Client: This site mixes exposed hydrophobic side chains with charged loops, so a binder has to cover the greasy parts without stranding a charge. The target is a flavodoxin-like domain-containing protein from the PVC group, and the binder is a 90-residue miniprotein.

Target sequence: MKTLVVFYSRTGHTRSVAQRLASRLNADLEELKERADRTGVFGFLKGGRDAIQKRPAVLYPVRKNPADYDMVIIGSPIWAFTICPAVRTYLSNHASSIKRMASFCTHGGGGPSKSYTEAEKLLGKPLAATLALRDKAVKRGECDAAITAFVGTITATPA

Starting binder: GGKITKEKAAETLKKIKEAESEDHAHQILFMFLLDLGMGAGEFFKNVKEKADPEIAEEIAEIEERLDNKENPVENLKELFKALLKMDVLQ

Co-folded model of the target and the binder:
């Protein structure tokens, strides 16, 4: 199963999970880059408003073609109860090229909120698996069991 | 639209102190501003205009440190501590 992990990360929590998933699945990585500066308090506040208003991001070109993969895993931080603008934009642009998709999110304690529903809406079909991780569990390295279960679900449901 | 109250400011400060990450603390500020119905720029302008000069200067210094991306969680705590000093809050 050829797998691509596509993600956006502001502070590194989502990136850390993506890297661990890629190691476990021998997957390729695509970190989404956007023009907007999401750093700092004011960058975060603008990012949250963009997310809640479903405003598209301006993405730098991606390097991996999702059509080349059997499974695409989408990773997003949860901003304003939903997926971040970069991930929303990627899905809007590439959903028709994705054969199967799973999703993970990182959050500060509010859970996945509407992220899975929004991702399925943009994809046009159900997610193969989902994973939600608290930022503090990621920071403390306390997410092995959840990652193992998620990987098990993905590898147990072949294309 | 709501008004800034001592109860709301104190509640928000407590949430920021208990935040699990920088992003969580920023989310708490985002929700506070959303409840007020104003953006960050309007918020800082409003509180600096209403505060006594010494407190307004403190808030302006905190705003500058946040704009410079300095110690964001600590400066968010200092922001809400400064808000709690304002005499115009209930």
């Amino acid at each position: 199963m050829k797998t691509l992990v596509v993600f956006y990360s502001r502070t590194g929590h989502t990136r850390s999970v993506a890297q661990r998933l890629a190691s476990r699945l021998n997957a390729d990585l695509e970190e989404l880059k956007e023009r907007a500066d999401r750093t700092g308090v004011f960058g975060f506040l603008k990012g949250g408003r963009d997310a809640i208003q479903k405003r598209p991001a301006v993405l730098y070109p991606v390097r991996k073609n999702p059509a080349d993969y059997d499974m695409v895993i989408i990773g997003s931080p949860i901003w304003a109860f939903t997926i971040c603008p970069a991930v929303r934009t990627y899905l809007s642009n590439h959903a028709s090229s994705i054969k199967r998709m799973a999703s993970f999110c990182t959050h500060g304690g509010g859970g996945p909120s509407k992220s899975y529903t929004e991702a399925e809406k943009l994809l046009g079909k159900p997610l193969a698996a989902t994973l939600a991780l608290r930022d503090k569990a990621v920071k403390r390295g306390e997410c092995d069991a959840a990652i193992t279960a998620f990987v098990g679900t993905i590898t147990a449901t072949p294309a | 639209g709501g008004k800034i109250t001592k109860e709301k400011a104190a509640e928000t400060l407590k949430k920021i102190k208990e935040a699990e990450s920088e992003d969580h603390a920023h989310q708490i500020l985002f929700m506070f501003l959303l409840d007020l119905g104003m953006g960050a720029g309007e918020f800082f302008k409003n509180v600096k205009e209403k505060a006594d000069p010494e407190i307004a200067e403190e808030i302006a210094e905190i705003e500058e440190r946040l704009d410079n991306k300095e110690n964001p969680v600590e400066n968010l705590k200092e922001l809400f501590k400064a808000l709690l000093k304002m005499d115009v809050l209930q």

Consultant: Every structure and verdict here comes from modelling, with nothing measured. The binder's second helix lies along the target's Phe44 and Leu45, with its acidic beginning near the target's Arg10. Its third and fourth helices meet the target's Phe42. Each step is compared with the parent sequence, the best design up to that point.

Client: What happens on changing the binder's leucine 66 to tyrosine?

Consultant: It becomes a far poorer predicted binder. Leu66, in the fourth helix, rests against the target's Val41 and Phe42. With tyrosine, the model cannot place the binder reliably. A rigid ring with a polar tip may not fit this hydrophobic spot.

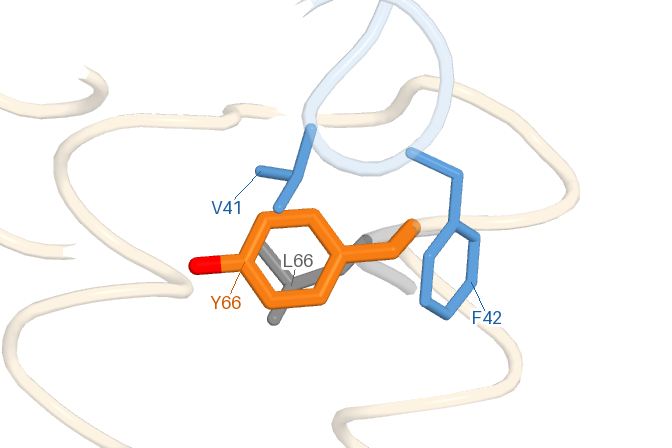
Leucine 66 to tyrosine beside the target's Val41 and Phe42, with the old side chain gray, the new one orange and target residues blue. Here and below, any dashes link polar atoms that lie close in one sampled model; the text counts only contacts that most of the models share.

Client: And glutamate 20 to glutamine together with aspartate 23 to isoleucine?

Consultant: That pair also gives a far poorer predicted binder. Glu20, in a loop, forms a salt bridge with the target's Arg134 and touches Lys136. Asp23, in the second helix, pairs with the target's Arg10, hydrogen-bonds to Thr11 and touches Phe44. The variant has no dependable bound arrangement. Removing negative charge opposite arginines is a plausible cause, though neither replacement can be blamed alone.

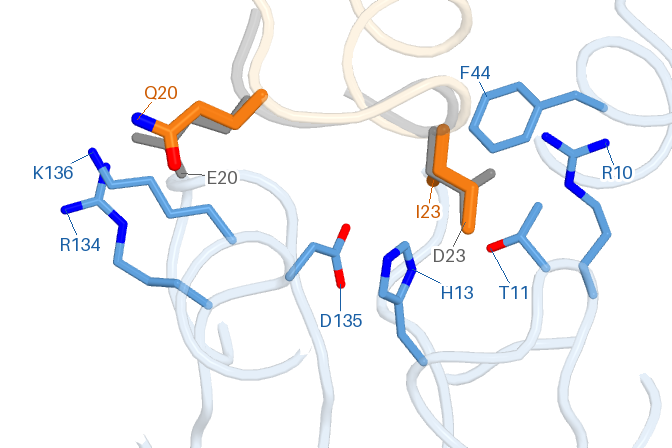
Glutamate 20 to glutamine and aspartate 23 to isoleucine, overlaid on the earlier design's pose near the target's Arg10, Thr11, Arg134 and Lys136.

Client: How does histidine 26 to leucine fare?

Consultant: The result is a far better predicted binder, and it becomes the parent sequence. His26, in the second helix, hydrogen-bonds to the target's Arg10 and lies against Val41 and Phe44. Leucine keeps only the hydrophobic contacts, and the binder's Asp23 also loses its bond to the target's Thr11. I infer that burying a nonpolar side chain here is worth more than those hydrogen bonds.

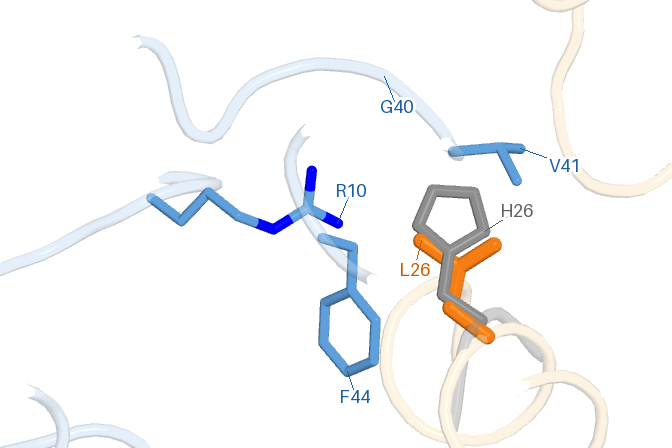
Histidine 26 to leucine among the target's Arg10, Val41 and Phe44.

Client: What about phenylalanine 30 to tyrosine?

Consultant: That makes a poorer predicted binder. Phe30, a helical turn further along, nestles among the target's Leu45, Gly48, Arg49 and Ala80. Tyrosine loses the Arg49 contact, and its hydroxyl finds no hydrogen-bond partner on the target, which may make it costly to bury.

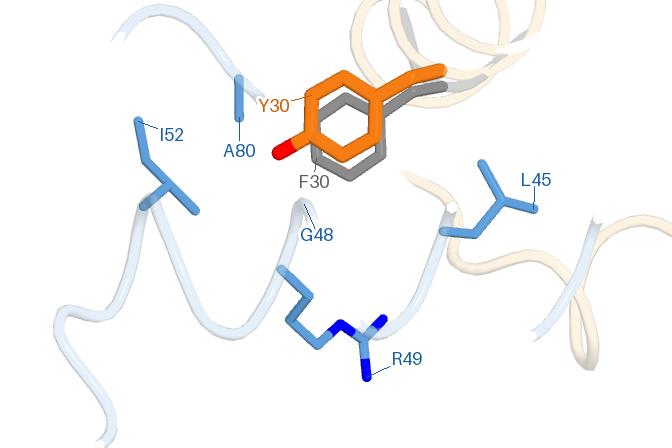
Phenylalanine 30 to tyrosine near the target's Leu45, Gly48, Arg49 and Ala80.

Client: Lysine 69 to asparagine?

Consultant: This variant is a poorer predicted binder. From a loop, Lys69 makes a salt bridge with the target's Asp37, hydrogen-bonds to Thr39 and touches Gly40. The shorter, neutral asparagine retains only Gly40. The binder's Asp23 regains its bond to the target's Thr11, but its Ser21 and Leu76 lose packing contacts. Reach and positive charge both seem useful here.

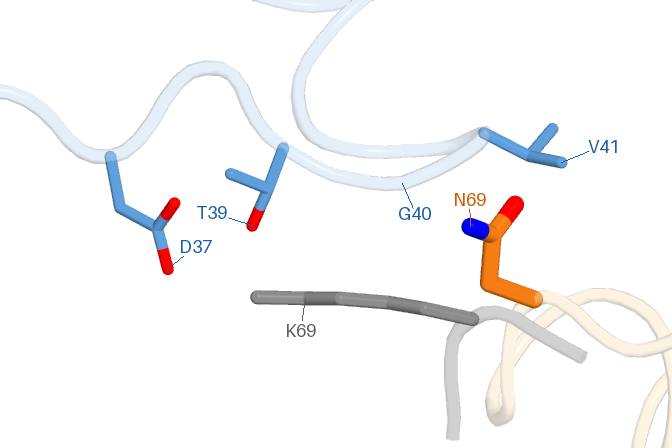
Lysine 69 to asparagine beside the target's Asp37, Thr39 and Gly40.

Client: What does proline 72 to phenylalanine do?

Consultant: It yields a far poorer predicted binder. Pro72, in the fifth helix, only grazes the target's Val41, and with phenylalanine no trustworthy complex emerges. So small a contact does not explain the loss. Proline may help shape the binder here, or the ring may lack room.

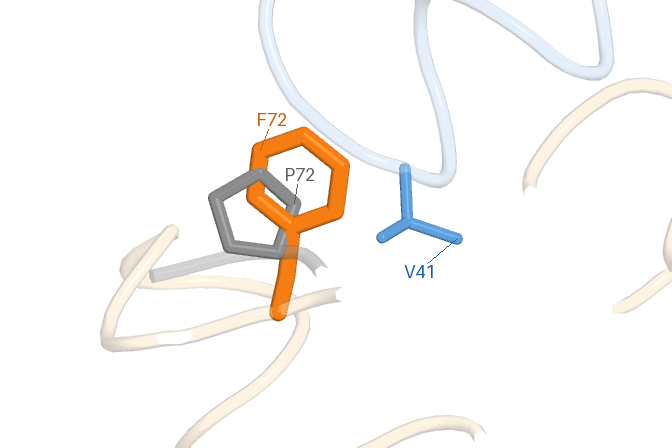
Proline 72 to phenylalanine near the target's Val41.

Client: Suppose phenylalanine 30 to tyrosine comes with glutamate 63 to glutamine?

Consultant: Together they make a far poorer predicted binder. Tyr30 again misses the target's Arg49. Position 63, in the fourth helix, just brushes the target's Phe42 with either side chain. The drop exceeds that for tyrosine alone, suggesting that glutamine adds a cost in this combination, but the contacts do not show why.

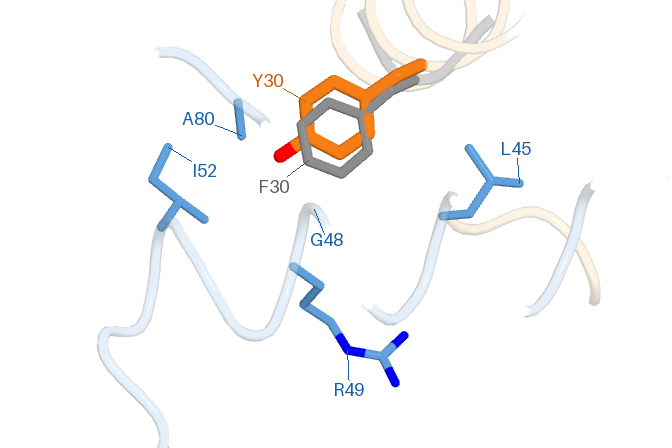
Phenylalanine 30 to tyrosine in the paired variant, near the target's Leu45, Gly48, Arg49 and Ala80.

Client: And aspartate 23 to glutamate?

Consultant: It is a comparable predicted binder, so the parent sequence stays. Glutamate gives up the salt bridge to the target's Arg10, keeps Phe44, touches Thr11 and sits near the like-charged Asp135. That particular bridge appears dispensable, at least while the side chain remains acidic.

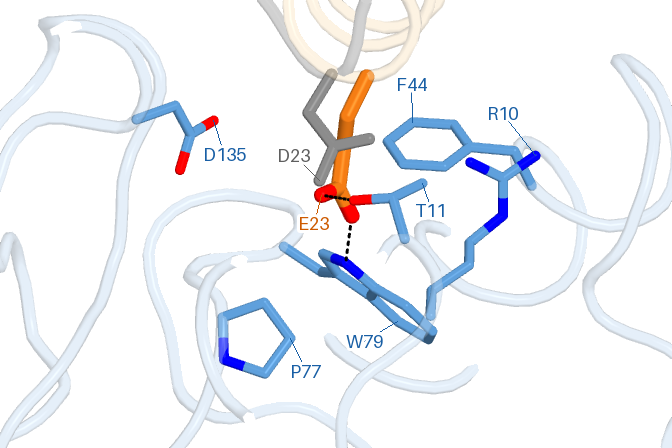
Aspartate 23 to glutamate near the target's Arg10, Thr11, Phe44 and Asp135.

Client: How about phenylalanine 30 to threonine?

Consultant: A poorer predicted binder results. Where the ring spans the target's Leu45, Gly48, Arg49 and Ala80, threonine merely skims Phe44 and Leu45. Taken with tyrosine, this suggests that the position needs bulk without a polar group.

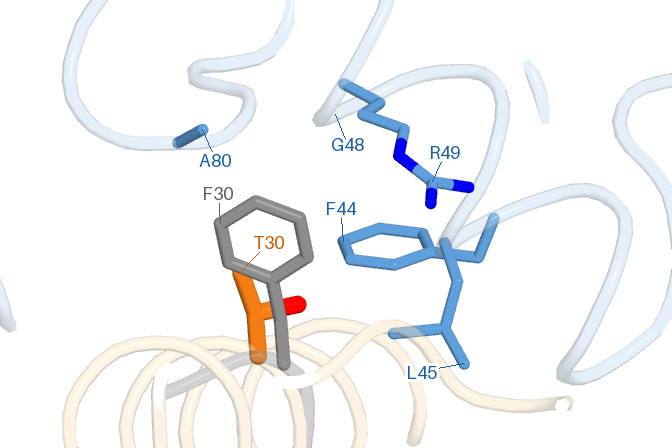
Phenylalanine 30 to threonine near the target's Phe44, Leu45, Arg49 and Ala80.

Client: What comes of leucine 66 to methionine?

Consultant: This one is a better predicted binder and is carried forward. Methionine meets the same target residues, Val41 and Phe42. Elsewhere, the binder's Lys69 gains a hydrogen bond to the backbone of the target's Thr39, while its Leu76 slips away from Val41. A flexible, unbranched chain may settle here more easily than leucine or the bulky tyrosine.

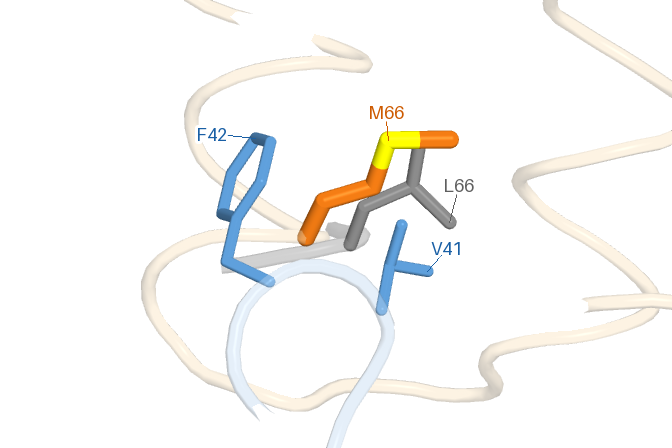
Leucine 66 to methionine against the target's Val41 and Phe42.

Client: Histidine 24 to threonine?

Consultant: The variant is neither a better nor a poorer predicted binder, and it is not kept. His24, in the second helix, touches the target's Gly108 and hydrogen-bonds to its backbone. Threonine hardly reaches that residue, so the bond seems to contribute little overall.

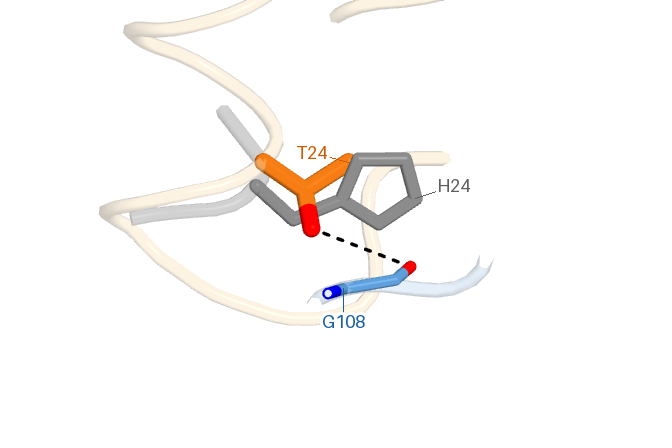
Histidine 24 to threonine beside the target's Gly108.

Client: What about glutamate 20 to aspartate along with glutamine 27 to asparagine?

Consultant: They produce a better predicted binder, the new parent sequence. Asp20 keeps the salt bridge to the target's Arg134, turns the Lys136 contact into a salt bridge too, touches Gly108 and bonds through its backbone to Lys139. In the second helix, Asn27 stays against the target's Phe44 and adds hydrogen bonds to the backbone of Ile78 and Ala80. Shorter side chains may position the same polar groups more favorably, but the credit cannot be divided between them.

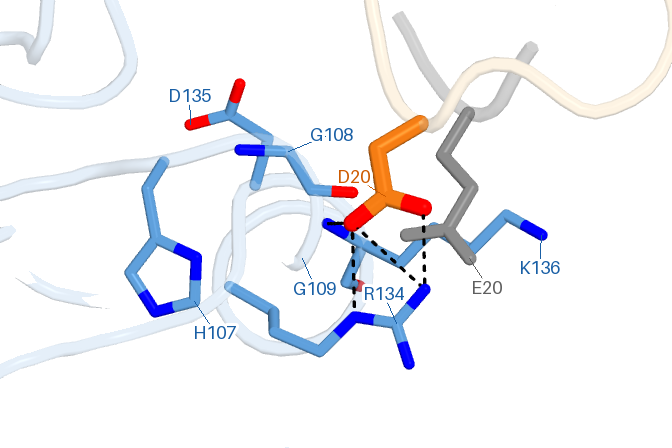
Glutamate 20 to aspartate near the target's Gly108, Arg134 and Lys136.

Client: And alanine 19 to tyrosine?

Consultant: That gives a poorer predicted binder. Ala19, in the loop, is in faint contact with the target's Lys136, while tyrosine finds no lasting partner. The neighboring Asp20 loses its backbone bond to the target's Lys139, so the large ring may disturb the loop.

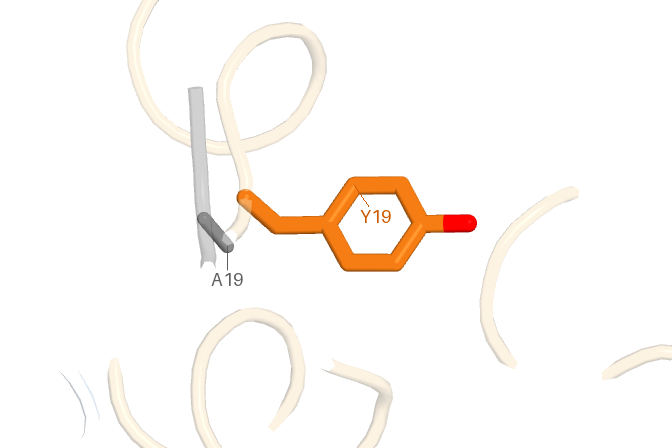
Alanine 19 to tyrosine, with no target residue near enough to be drawn.

Client: How does aspartate 23 to asparagine turn out?

Consultant: It is a far poorer predicted binder. In the current parent sequence, Asp23 pairs with the target's Arg10, touches Phe44 and hydrogen-bonds to Trp79. Asparagine trades all of these for a hydrogen bond to the target's Asp135, and the binder's Lys69 loses its bond to the Thr39 backbone. Since the two side chains are nearly the same size, the missing charge is the likely cause.

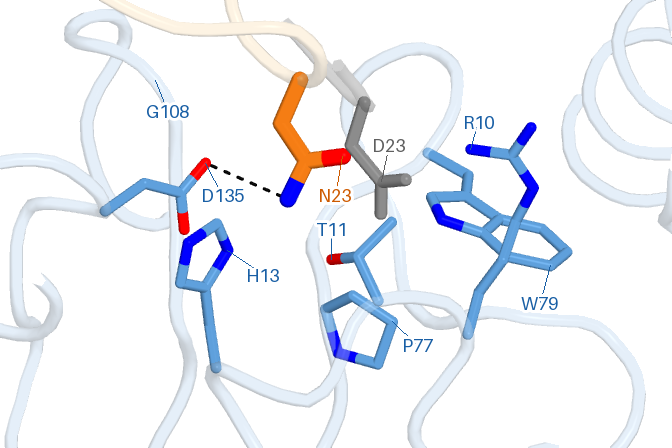
Aspartate 23 to asparagine near the target's Arg10, Trp79 and Asp135.

Client: Asparagine 27 to methionine?

Consultant: This leaves an about equally good predicted binder, and asparagine stays. Methionine forfeits the hydrogen bonds to the backbone of the target's Ile78 and Ala80, but lies against Phe44, Trp79 and Ala80. Hydrophobic contact apparently makes up for the polar bonds.

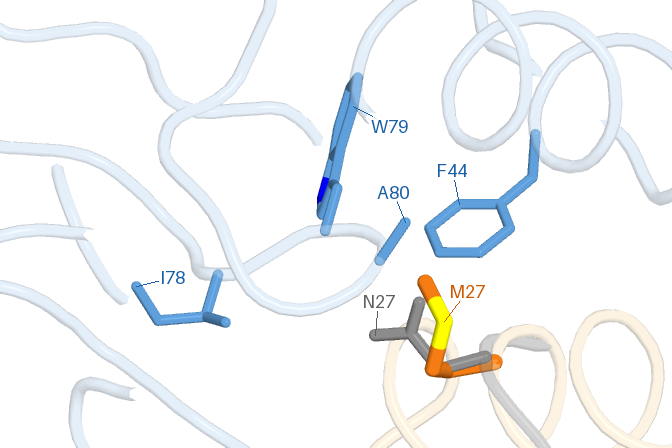
Asparagine 27 to methionine among the target's Phe44, Ile78, Trp79 and Ala80.

Client: What happens with aspartate 23 to alanine?

Consultant: The design becomes a far poorer predicted binder. Alanine loses the salt bridge to the target's Arg10 and the bond to Trp79, and has only glancing contact with Arg10, Phe44 and Asp135. The binder's Asp20 also lets go of the target's Gly108 and Lys139, and its Asn27 of Ile78. Every neutral residue tried here accompanies a large drop while glutamate does not, which points to negative charge.

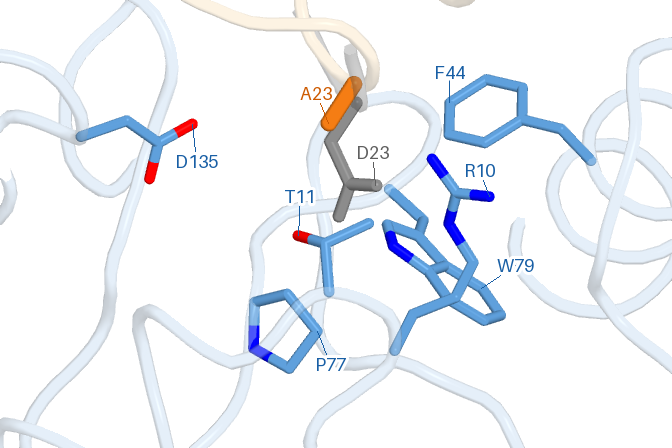
Aspartate 23 to alanine near the target's Arg10, Phe44, Trp79 and Asp135.

Client: And leucine 26 to threonine?

Consultant: Threonine makes it a poorer predicted binder. Like leucine, it touches the target's Val41 and Phe44. The binder's Asp23 switches its hydrogen bond from the target's Trp79 to Thr11, its Asn27 loses Ile78, and its Leu76 returns to Val41. As with histidine, a polar side chain seems to suit this patch less well.

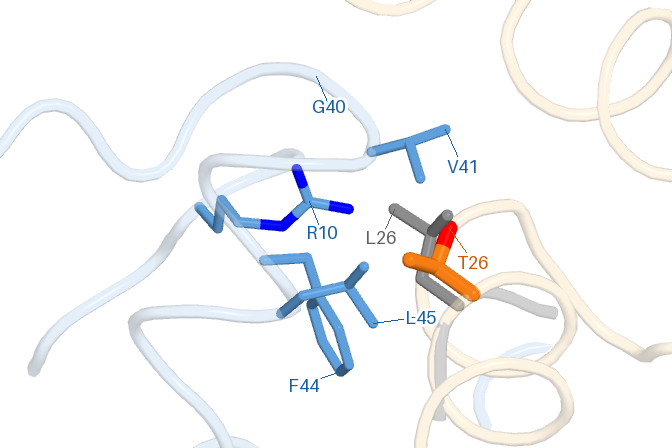
Leucine 26 to threonine beside the target's Val41 and Phe44.

Client: Which design comes out best overall?

Consultant: The one combining histidine 26 to leucine, leucine 66 to methionine, glutamate 20 to aspartate and glutamine 27 to asparagine. It is a far better predicted binder than the start, and its interface is modelled with confidence.

Final binder: GGKITKEKAAETLKKIKEADSEDHALNILFMFLLDLGMGAGEFFKNVKEKADPEIAEEIAEIEERMDNKENPVENLKELFKALLKMDVLQ

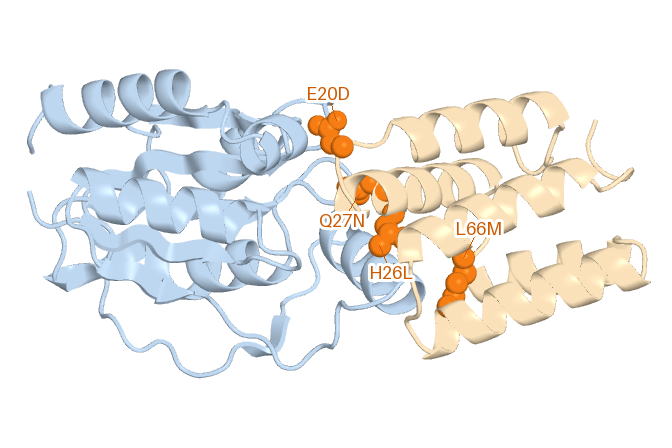
The whole final complex, with the target pale blue, the binder pale orange and the side chains that differ from the start as orange spheres.

Client: So what does this target want from a binder?

Consultant: The predictions favor a nonpolar core with matching charges around it. Over the target's Val41, Phe42, Phe44 and Leu45, they favor leucine at binder position 26, phenylalanine at 30 and methionine at 66. They favor an acid at 23 near the target's Arg10, and lysine at 69 reaching its Asp37. Aspartate at 20 faces the target's Arg134 and Lys136, though its benefit appears only alongside asparagine at 27. Position 27 also accepts methionine, and 24 tolerates threonine.

The predictions argue against neutral residues at 23, the polar replacements tried at 26 and 30, asparagine at 69, and large aromatic rings at 19, 66 or 72.